# Reading a minibinder interface on an HsdM methyltransferase

A leucine surrounded by arginines marks a helix of the target, an HsdM family class I SAM-dependent methyltransferase from Actinomycetes. The site spans this helix, a strand and nearby loops. All structures and outcomes here come from computation, and none from experiment.

Target sequence, possibly a single domain: MDLAGPRPRTVLDPACGSGGHLIAALERRPGARVLGQDADPVTARLTTVRLALRDGDADVRPGDSLRADAFTGELVDAVMTNPPFNDRSWGHEELVAHPRWEYGLPPRMESELAWAQHALAHLGPDGVAVLLMPPAVAGRRSGRRIRAPLLRRGVLRAVIGLPVGGVPNVAVALTLWVLRRPSQGRGRAMP

Starting 64-residue minibinder: MWKPFVVIDIEPGPGGRVTYRARLVSVRGDEIRKSPRYFSVTTDDPDEAFDSLDEEAARRRAER

The two are predicted to dock like this:
Amino acid sequence: MDLAGPRPRTVLDPACGSGGHLIAALERRPGARVLGQDADPVTARLTTVRLALRDGDADVRPGDSLRADAFTGELVDAVMTNPPFNDRSWGHEELVAHPRWEYGLPPRMESELAWAQHALAHLGPDGVAVLLMPPAVAGRRSGRRIRAPLLRRGVLRAVIGLPVGGVPNVAVALTLWVLRRPSQGRGRAMP
Amino acid sequence: MWKPFVVIDIEPGPGGRVTYRARLVSVRGDEIRKSPRYFSVTTDDPDEAFDSLDEEAARRRAER
């Protein structure tokens, strides 16, 4: 399925791993510019080489995207990522004042909602974020204060249930969240 | 061969209410079949909508 639009010109994966989303973006549009970040510097280095072997316009940086965003100020057509799940040490206390928390500072136990807002902060006009999420994130009460504005402002556009085995190396069912920035509307939606 | 997905489309509406529409979508290679039937919930409670969709999904499975 083509969730991020037909062929985005710029793509960011802030937890890029081996670069699967970035490689797919280059295959769909060879002239695309792809940006990656991964907290493991060895992984980031290997992914840089993989993308270079495909002659891609790529920039992959090491580092923790939440604590040390290597692409601050970059806006892209698509963010596609499989973020770390259930991370209790994502930087809650040191990031309290960070400007990305447009929909509220997530509690420590809601790391996935921190990654959702990180992705939103990098979306350009008409940009789309697609994030792989554990199913529990949609219903966890500790995340209500963040999820409510994402829903009411039309930011969270779809949740897609994946069958078990639909994601390599994962034995449990997962979901995809599809996010877009609101259309700068004046409160109530223009649906 | 056909792989089913549950797709929940989410649309904000007037008065802070949000409509959730759950539909089965089946995929085989490049082919997509969207079920013409769907279940929807309109609510202002961000927690209750997914509980209601889970209950409906369980009801539909029991009918098989």

The binder's first strand pairs with target residues Arg157 to Gly161, while its helix meets target Arg141, Arg144 and Arg147. Each round mutates the binder and compares it with the incumbent, the best design so far.

## Round 1

Binder Gly16, in a loop, grazes target Arg152, and Val18, in the second strand, rests against target Leu151 and Arg152. Does p.Gly16Glu/p.Val18Leu strengthen the binder's modelled hold?

Prediction: No, binding gets far weaker. No reliable pose emerges. The loop may need glycine's flexibility, or leucine may crowd the target helix.

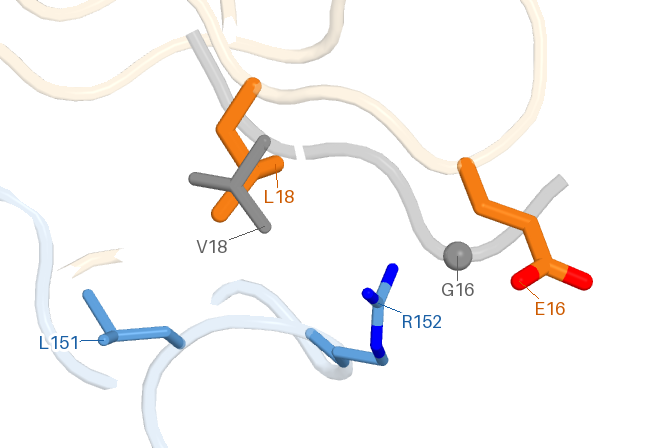
p.Gly16Glu/p.Val18Leu near target Leu151 and Arg152, with old side chains gray, new ones orange and target residues blue. In every panel, a dashed line is a polar contact in that particular model; a bond that most other predictions lack is treated as absent in the text.

## Round 2

Binder Asp9, in the first strand, skims target Arg157 and Ala158, while helical Phe50 lies against target Ala138 and Val159. Is the expected effect of p.Asp9Lys/p.Phe50Leu on affinity enhancing, neutral or detrimental?

Prediction: Detrimental. Lys9 remains peripheral, and Leu50 trades Val159 for Leu151. The pose shifts: binder Ile8 loses side-chain contact with Val159, and binder Pro46 leaves target Arg147 and Ala148 for Arg152. Leucine may fill the space less well, though lysine near an arginine could also cost something.

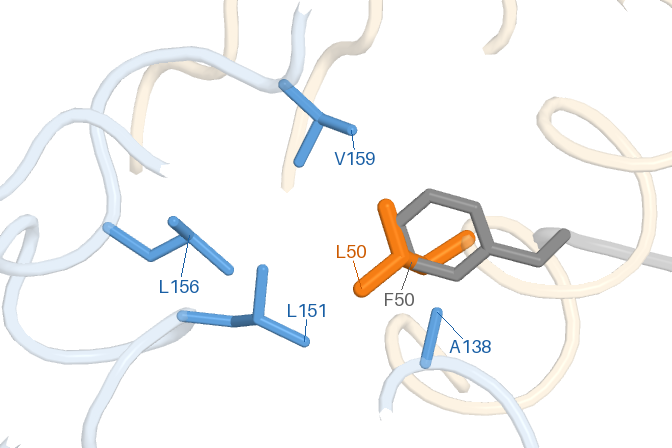
p.Phe50Leu with target Ala138, Leu151, Leu156 and Val159.

## Round 3

In the binder's first strand, Ile8 meets target Val159 through both its side chain and backbone hydrogen bonding, while Pro14 has no lasting target contact. Does p.Ile8Gly/p.Pro14Lys help or hurt?

Prediction: It hurts greatly. The binder finds no dependable placement. Glycine removes a hydrophobic side chain and probably loosens the pairing strand, although losing the proline may contribute.

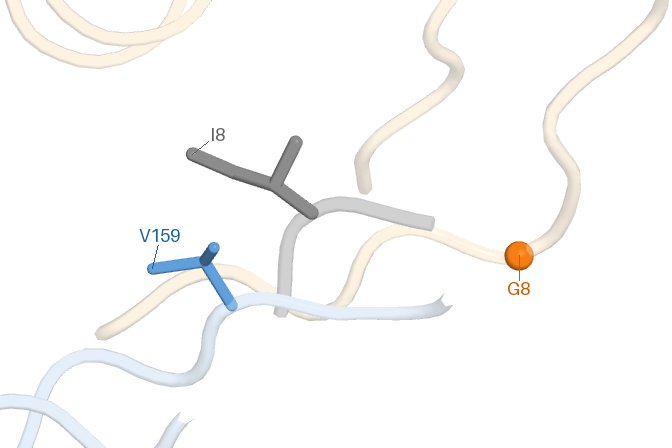
p.Ile8Gly beside target Val159, overlaid on the earlier pose.

## Round 4

In the binder's helix, Pro46 touches target Ala148 and hydrogen-bonds through its backbone to target Arg147. Asp51 makes no consistent contact. Is p.Pro46Asp/p.Asp51Arg expected to bind more strongly or more weakly than the incumbent?

Prediction: More strongly, and both mutations carry forward. Asp46 forms a salt bridge with Arg147 and nestles against target Leu151, and binder Pro4 gains contact with target Pro163. Arg51 stays clear of the target. The new charge pair is a plausible explanation, but neither mutation is tested alone.

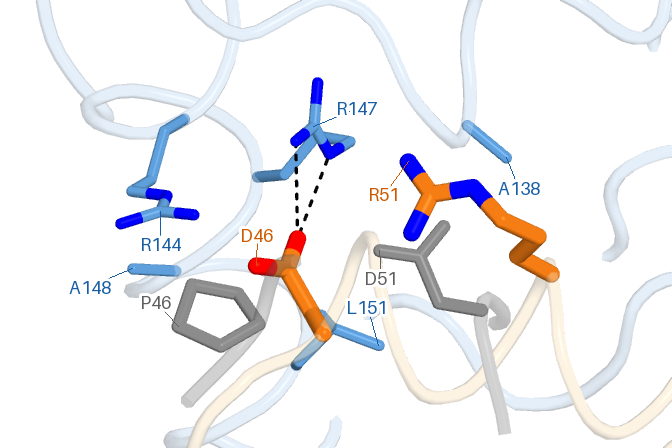
p.Pro46Asp/p.Asp51Arg with target Arg144, Arg147, Ala148 and Leu151.

## Round 5

In the new incumbent, second-strand Tyr20 brushes target Leu151, and loop residue Asp45 forms a salt bridge with target Arg144. Would p.Tyr20Asp/p.Asp45Pro strengthen the computed grip?

Prediction: No, it weakens it sharply. The complex no longer takes a clear shape. Proline cannot make the salt bridge, and aspartate puts a charge near leucine where an aromatic ring may have supported the binder's fold.

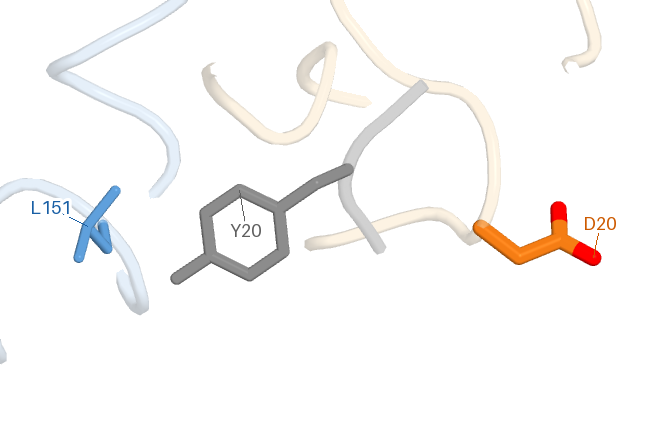
p.Tyr20Asp beside target Leu151, overlaid on the earlier pose.

## Round 6

Binder Ile10 fits among target Leu151, Leu156, Arg157 and Ala158, with a backbone hydrogen bond to Arg157. Phe50 covers target Ala138 and Val159. Could you say whether p.Ile10Ala/p.Phe50Asn tends to improve or spoil modelled binding?

Prediction: It tends to spoil it, severely. No trustworthy arrangement appears. One side chain shrinks and the other turns polar, probably leaving the target's hydrophobic patch poorly covered.

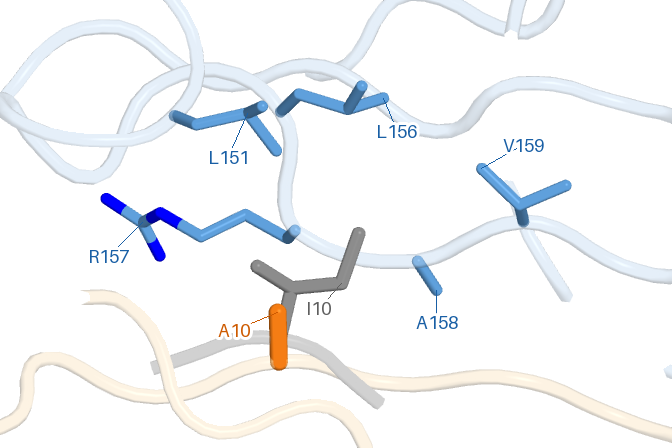
p.Ile10Ala among target Leu151 and Leu156 to Val159, overlaid on the earlier pose.

## Round 7

Along the binder's first strand, Pro4 leans on target Pro163, and Pro12 on target Arg152 and Gly154. Does p.Pro4Ser/p.Pro12Met strengthen the predicted hold?

Prediction: No, binding gets much weaker. The binder's position becomes uncertain. Both prolines offer compact nonpolar surfaces and restrain the backbone, so losing either could unsettle the strand.

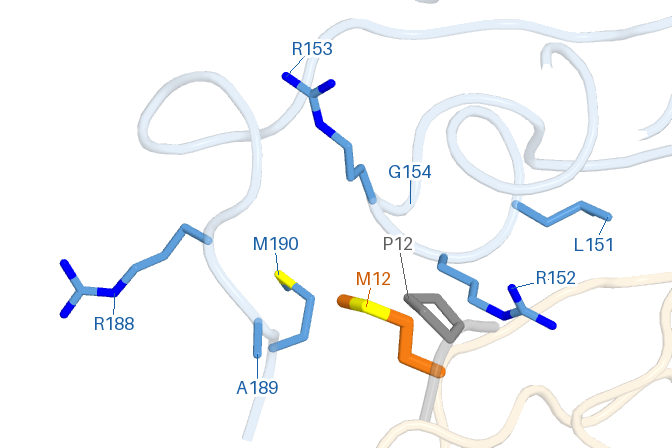
p.Pro12Met with target Leu151, Arg152, Arg153 and Gly154.

## Round 8

Binder Pro4 sits against target Pro163, and Tyr20 lightly touches target Leu151. Is p.Pro4Phe/p.Tyr20Asp enhancing, neutral or detrimental to computed affinity?

Prediction: Strongly detrimental. No convincing complex forms. Asp20 recurs from round 5, which casts suspicion on it without clearing the bulky phenylalanine.

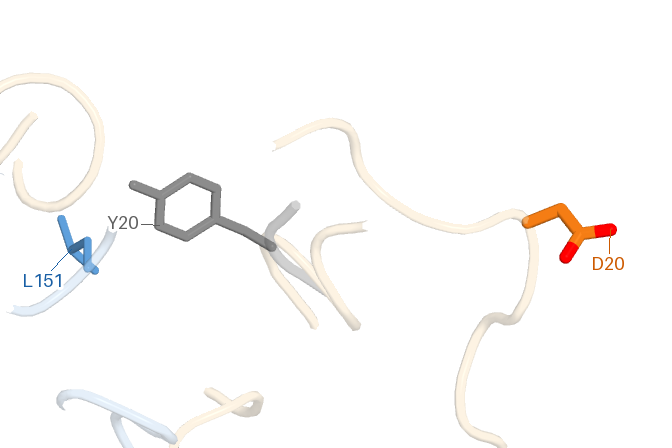
p.Tyr20Asp next to target Leu151, overlaid on the earlier pose.

## Round 9

Binder Asp45 and helical Asp47 both form salt bridges with target Arg144, and Asp47 also contacts target Gly139. Does p.Asp45Thr/p.Asp47Glu help or hurt?

Prediction: It hurts. Thr45 only grazes Arg144, while Glu47 bridges Arg144 and Arg147 but leaves Gly139. Removing a negative charge beside these arginines may outweigh glutamate's added reach.

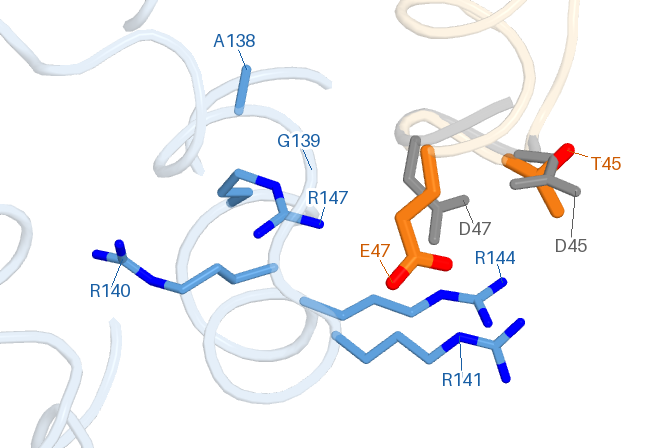
p.Asp45Thr/p.Asp47Glu with target Gly139, Arg144 and Arg147.

## Round 10

Binder Pro12 lies against target Arg152 and Gly154, and Tyr20 just reaches target Leu151. Which better describes p.Pro12Tyr/p.Tyr20Asp in the model, a stronger binder or a weaker one?

Prediction: A far weaker one. Its placement is unresolved. Tyrosine may fit poorly in proline's place, but Asp20 again prevents a separate verdict.

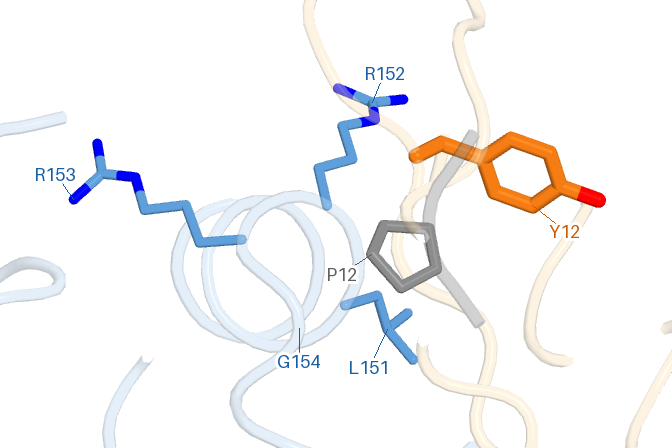
p.Pro12Tyr near target Arg152 and Gly154, overlaid on the earlier pose.

## Round 11

Binder Phe5, in the first strand, lies across target Ile160, Leu162 and Pro163, while Tyr20 skims target Leu151. Would p.Phe5Tyr/p.Tyr20Pro strengthen the expected grip?

Prediction: No, it weakens it greatly. No credible pose is found. Proline lacks the backbone hydrogen used in sheet pairing, making it a likelier cause than the hydroxyl added at position 5.

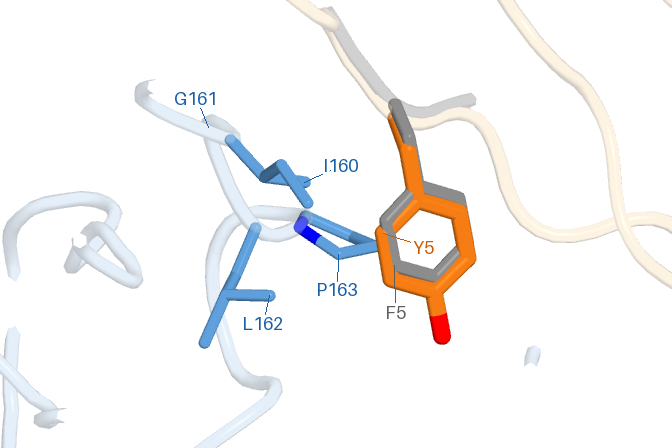
p.Phe5Tyr with target Ile160, Leu162 and Pro163.

## Round 12

Binder Val18 contacts target Leu151 and Arg152, while Asp46 touches Leu151 and pairs with target Arg147. Can you tell whether p.Val18Ala/p.Asp46Glu tends to improve or spoil predicted binding?

Prediction: It tends to spoil it. Glu46 keeps both partners, but Ala18 no longer holds contact with the target. Binder Gly16 and Asp44 lose backbone hydrogen bonds to Arg152, and binder Ile10 loses target Ala158. The gap left by valine seems the likelier cause.

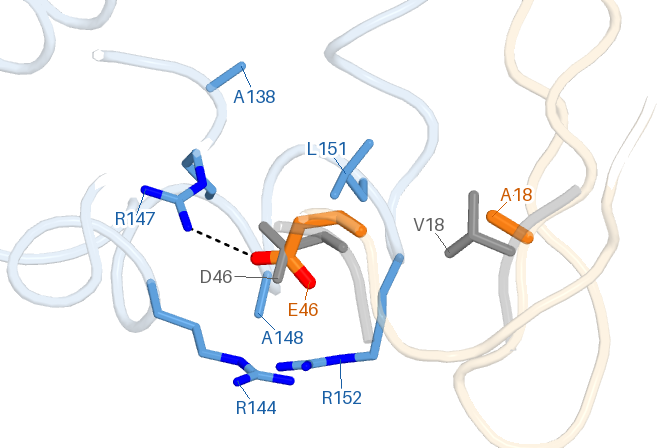
p.Val18Ala/p.Asp46Glu with target Arg147, Leu151 and Arg152.

## Round 13

Binder Gly16 hydrogen-bonds through its backbone to target Arg152, while Asp47 meets target Gly139 and Arg144. Does p.Gly16Tyr/p.Asp47Glu strengthen the modelled hold?

Prediction: No, binding gets far weaker. The binder cannot be placed with confidence. Glu47 allows a pose in round 9, so suspicion falls on replacing the loop glycine, as also happens in round 1.

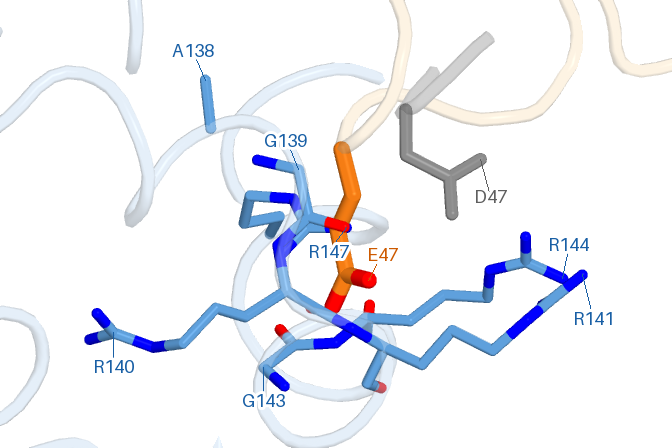
p.Asp47Glu near target Gly139, Arg144 and Arg147, overlaid on the earlier pose.

## Round 14

Binder Ile8 and Ile10 pair with the backbone of target Val159 and Arg157, and Ile10 also reaches target Leu151, Leu156 and Ala158. Is p.Ile8Trp/p.Ile10Tyr enhancing, neutral or detrimental to expected affinity?

Prediction: Severely detrimental. No well-defined complex results. Smaller residues also fare poorly in rounds 3 and 6, suggesting that isoleucine's size and branched shape suit this strand.

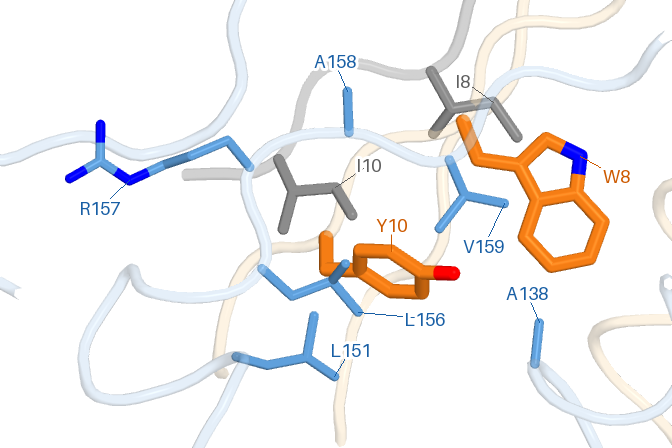
p.Ile8Trp/p.Ile10Tyr with target Leu151, Leu156, Arg157 and Val159.

## Round 15

Binder Phe5 covers target Ile160, Leu162 and Pro163, and Ile10 sits between target Leu151 and residues Leu156 to Ala158. Does p.Phe5Tyr/p.Ile10Gln help or hurt?

Prediction: It hurts badly. The pose becomes unreliable. Glutamine would place a polar amide among leucines, probably a greater disturbance than Tyr5.

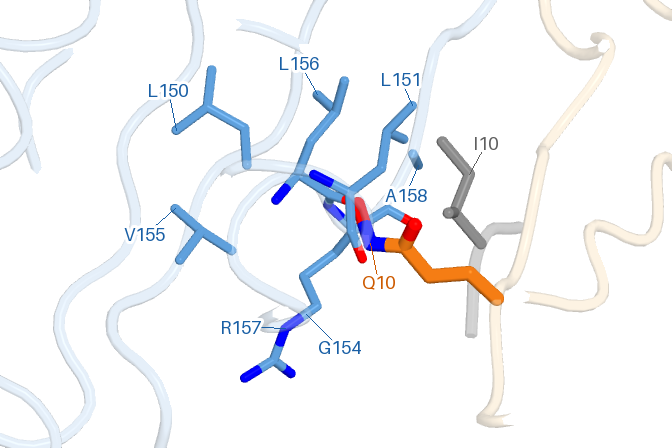
p.Ile10Gln with target Leu151, Leu156, Arg157 and Ala158.

## Round 16

Binder Lys3, early in the first strand, grazes target Pro163. Asp47 touches target Gly139 and forms a salt bridge with target Arg144. Is p.Lys3Leu/p.Asp47Glu computed to be a stronger binder than the incumbent, or a weaker one?

Prediction: A stronger binder, and both mutations carry forward. Leu3 settles against Pro163, while Glu47 keeps Gly139 and bridges both Arg144 and Arg147. This comes despite binder Asp44 losing its hydrogen bond to target Arg152 and Asp45 its salt bridge to Arg144. Nonpolar contact and longer acidic reach could each help, but Glu47 also appears in two losing variants and cannot take sole credit.

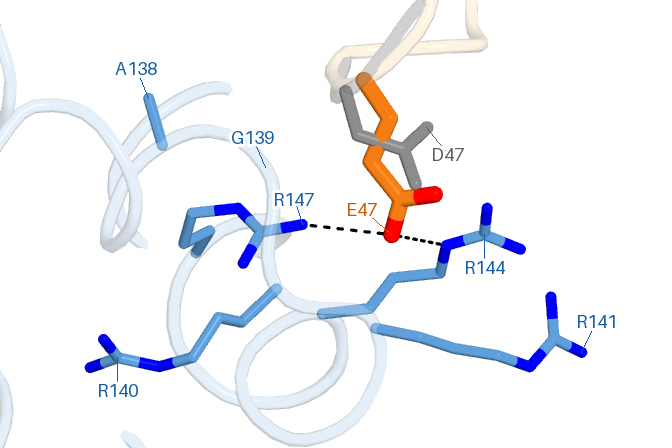
p.Asp47Glu with target Gly139, Arg144 and Arg147.

## Round 17

Binder Phe5 now rests on target Leu162 and Pro163, while Ser40, in the fourth strand, has no persistent target contact. Would p.Phe5Tyr/p.Ser40Val strengthen the predicted grip?

Prediction: No, binding stays roughly where it was, and the incumbent remains. Tyr5 keeps the same partners, and Val40 gains none. Tyrosine thus seems tolerated, pointing toward Pro20 and Gln10 as the trouble in rounds 11 and 15.

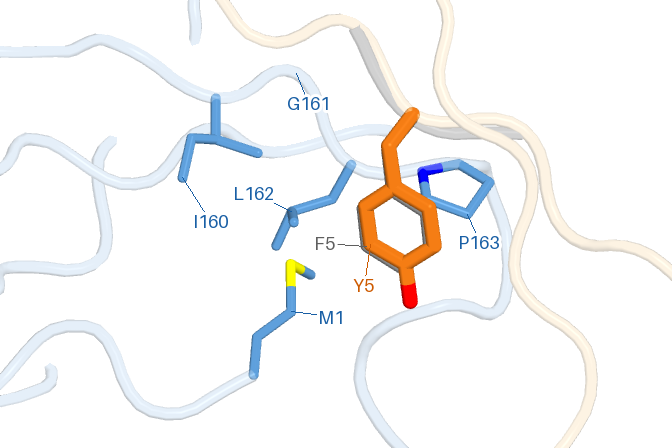
p.Phe5Tyr with target Ile160, Gly161, Leu162 and Pro163.

## What the predictions favor

The best design comes from round 16 and carries p.Lys3Leu/p.Pro46Asp/p.Asp47Glu/p.Asp51Arg. It is predicted to bind far better than the start, with a confidently modelled interface.

Final sequence: MWLPFVVIDIEPGPGGRVTYRARLVSVRGDEIRKSPRYFSVTTDDDEEAFRSLDEEAARRRAER

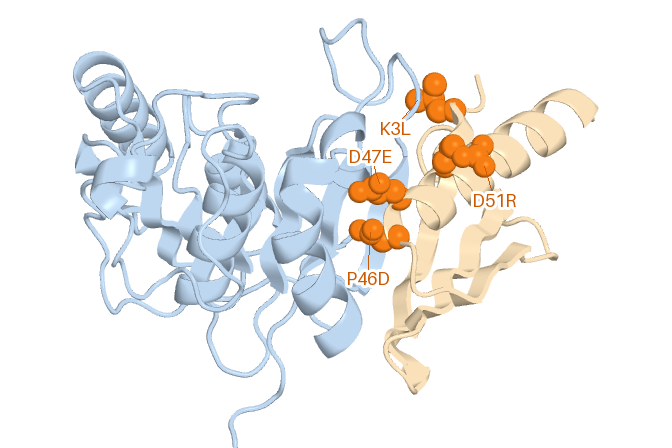
The final complex, with the target pale blue, the binder pale orange and side chains that differ from the start as orange spheres.

Because mutations come in pairs, individual preferences are inferences. The predictions favor a binder strand whose Val6, Ile8 and Ile10 pair with the backbone of target Gly161, Val159 and Arg157. Target Leu162 and Pro163 suit nonpolar cover from binder Leu3, Pro4 and an aromatic residue at position 5.

Around target Leu151, they favor isoleucine at binder position 10, valine at 18 and tyrosine at 20, with Phe50 covering target Ala138 and Val159. Binder Pro12 and Gly16 suit the edge by target Arg152. Acidic residues at binder positions 46 and 47 complement target Arg144 and Arg147, and Asp45 seems worth keeping.

They disfavor shrinking or enlarging the isoleucines at binder positions 8 and 10, putting polar residues into the hydrophobic patch, replacing Pro12 or Gly16, and placing aspartate or proline at position 20.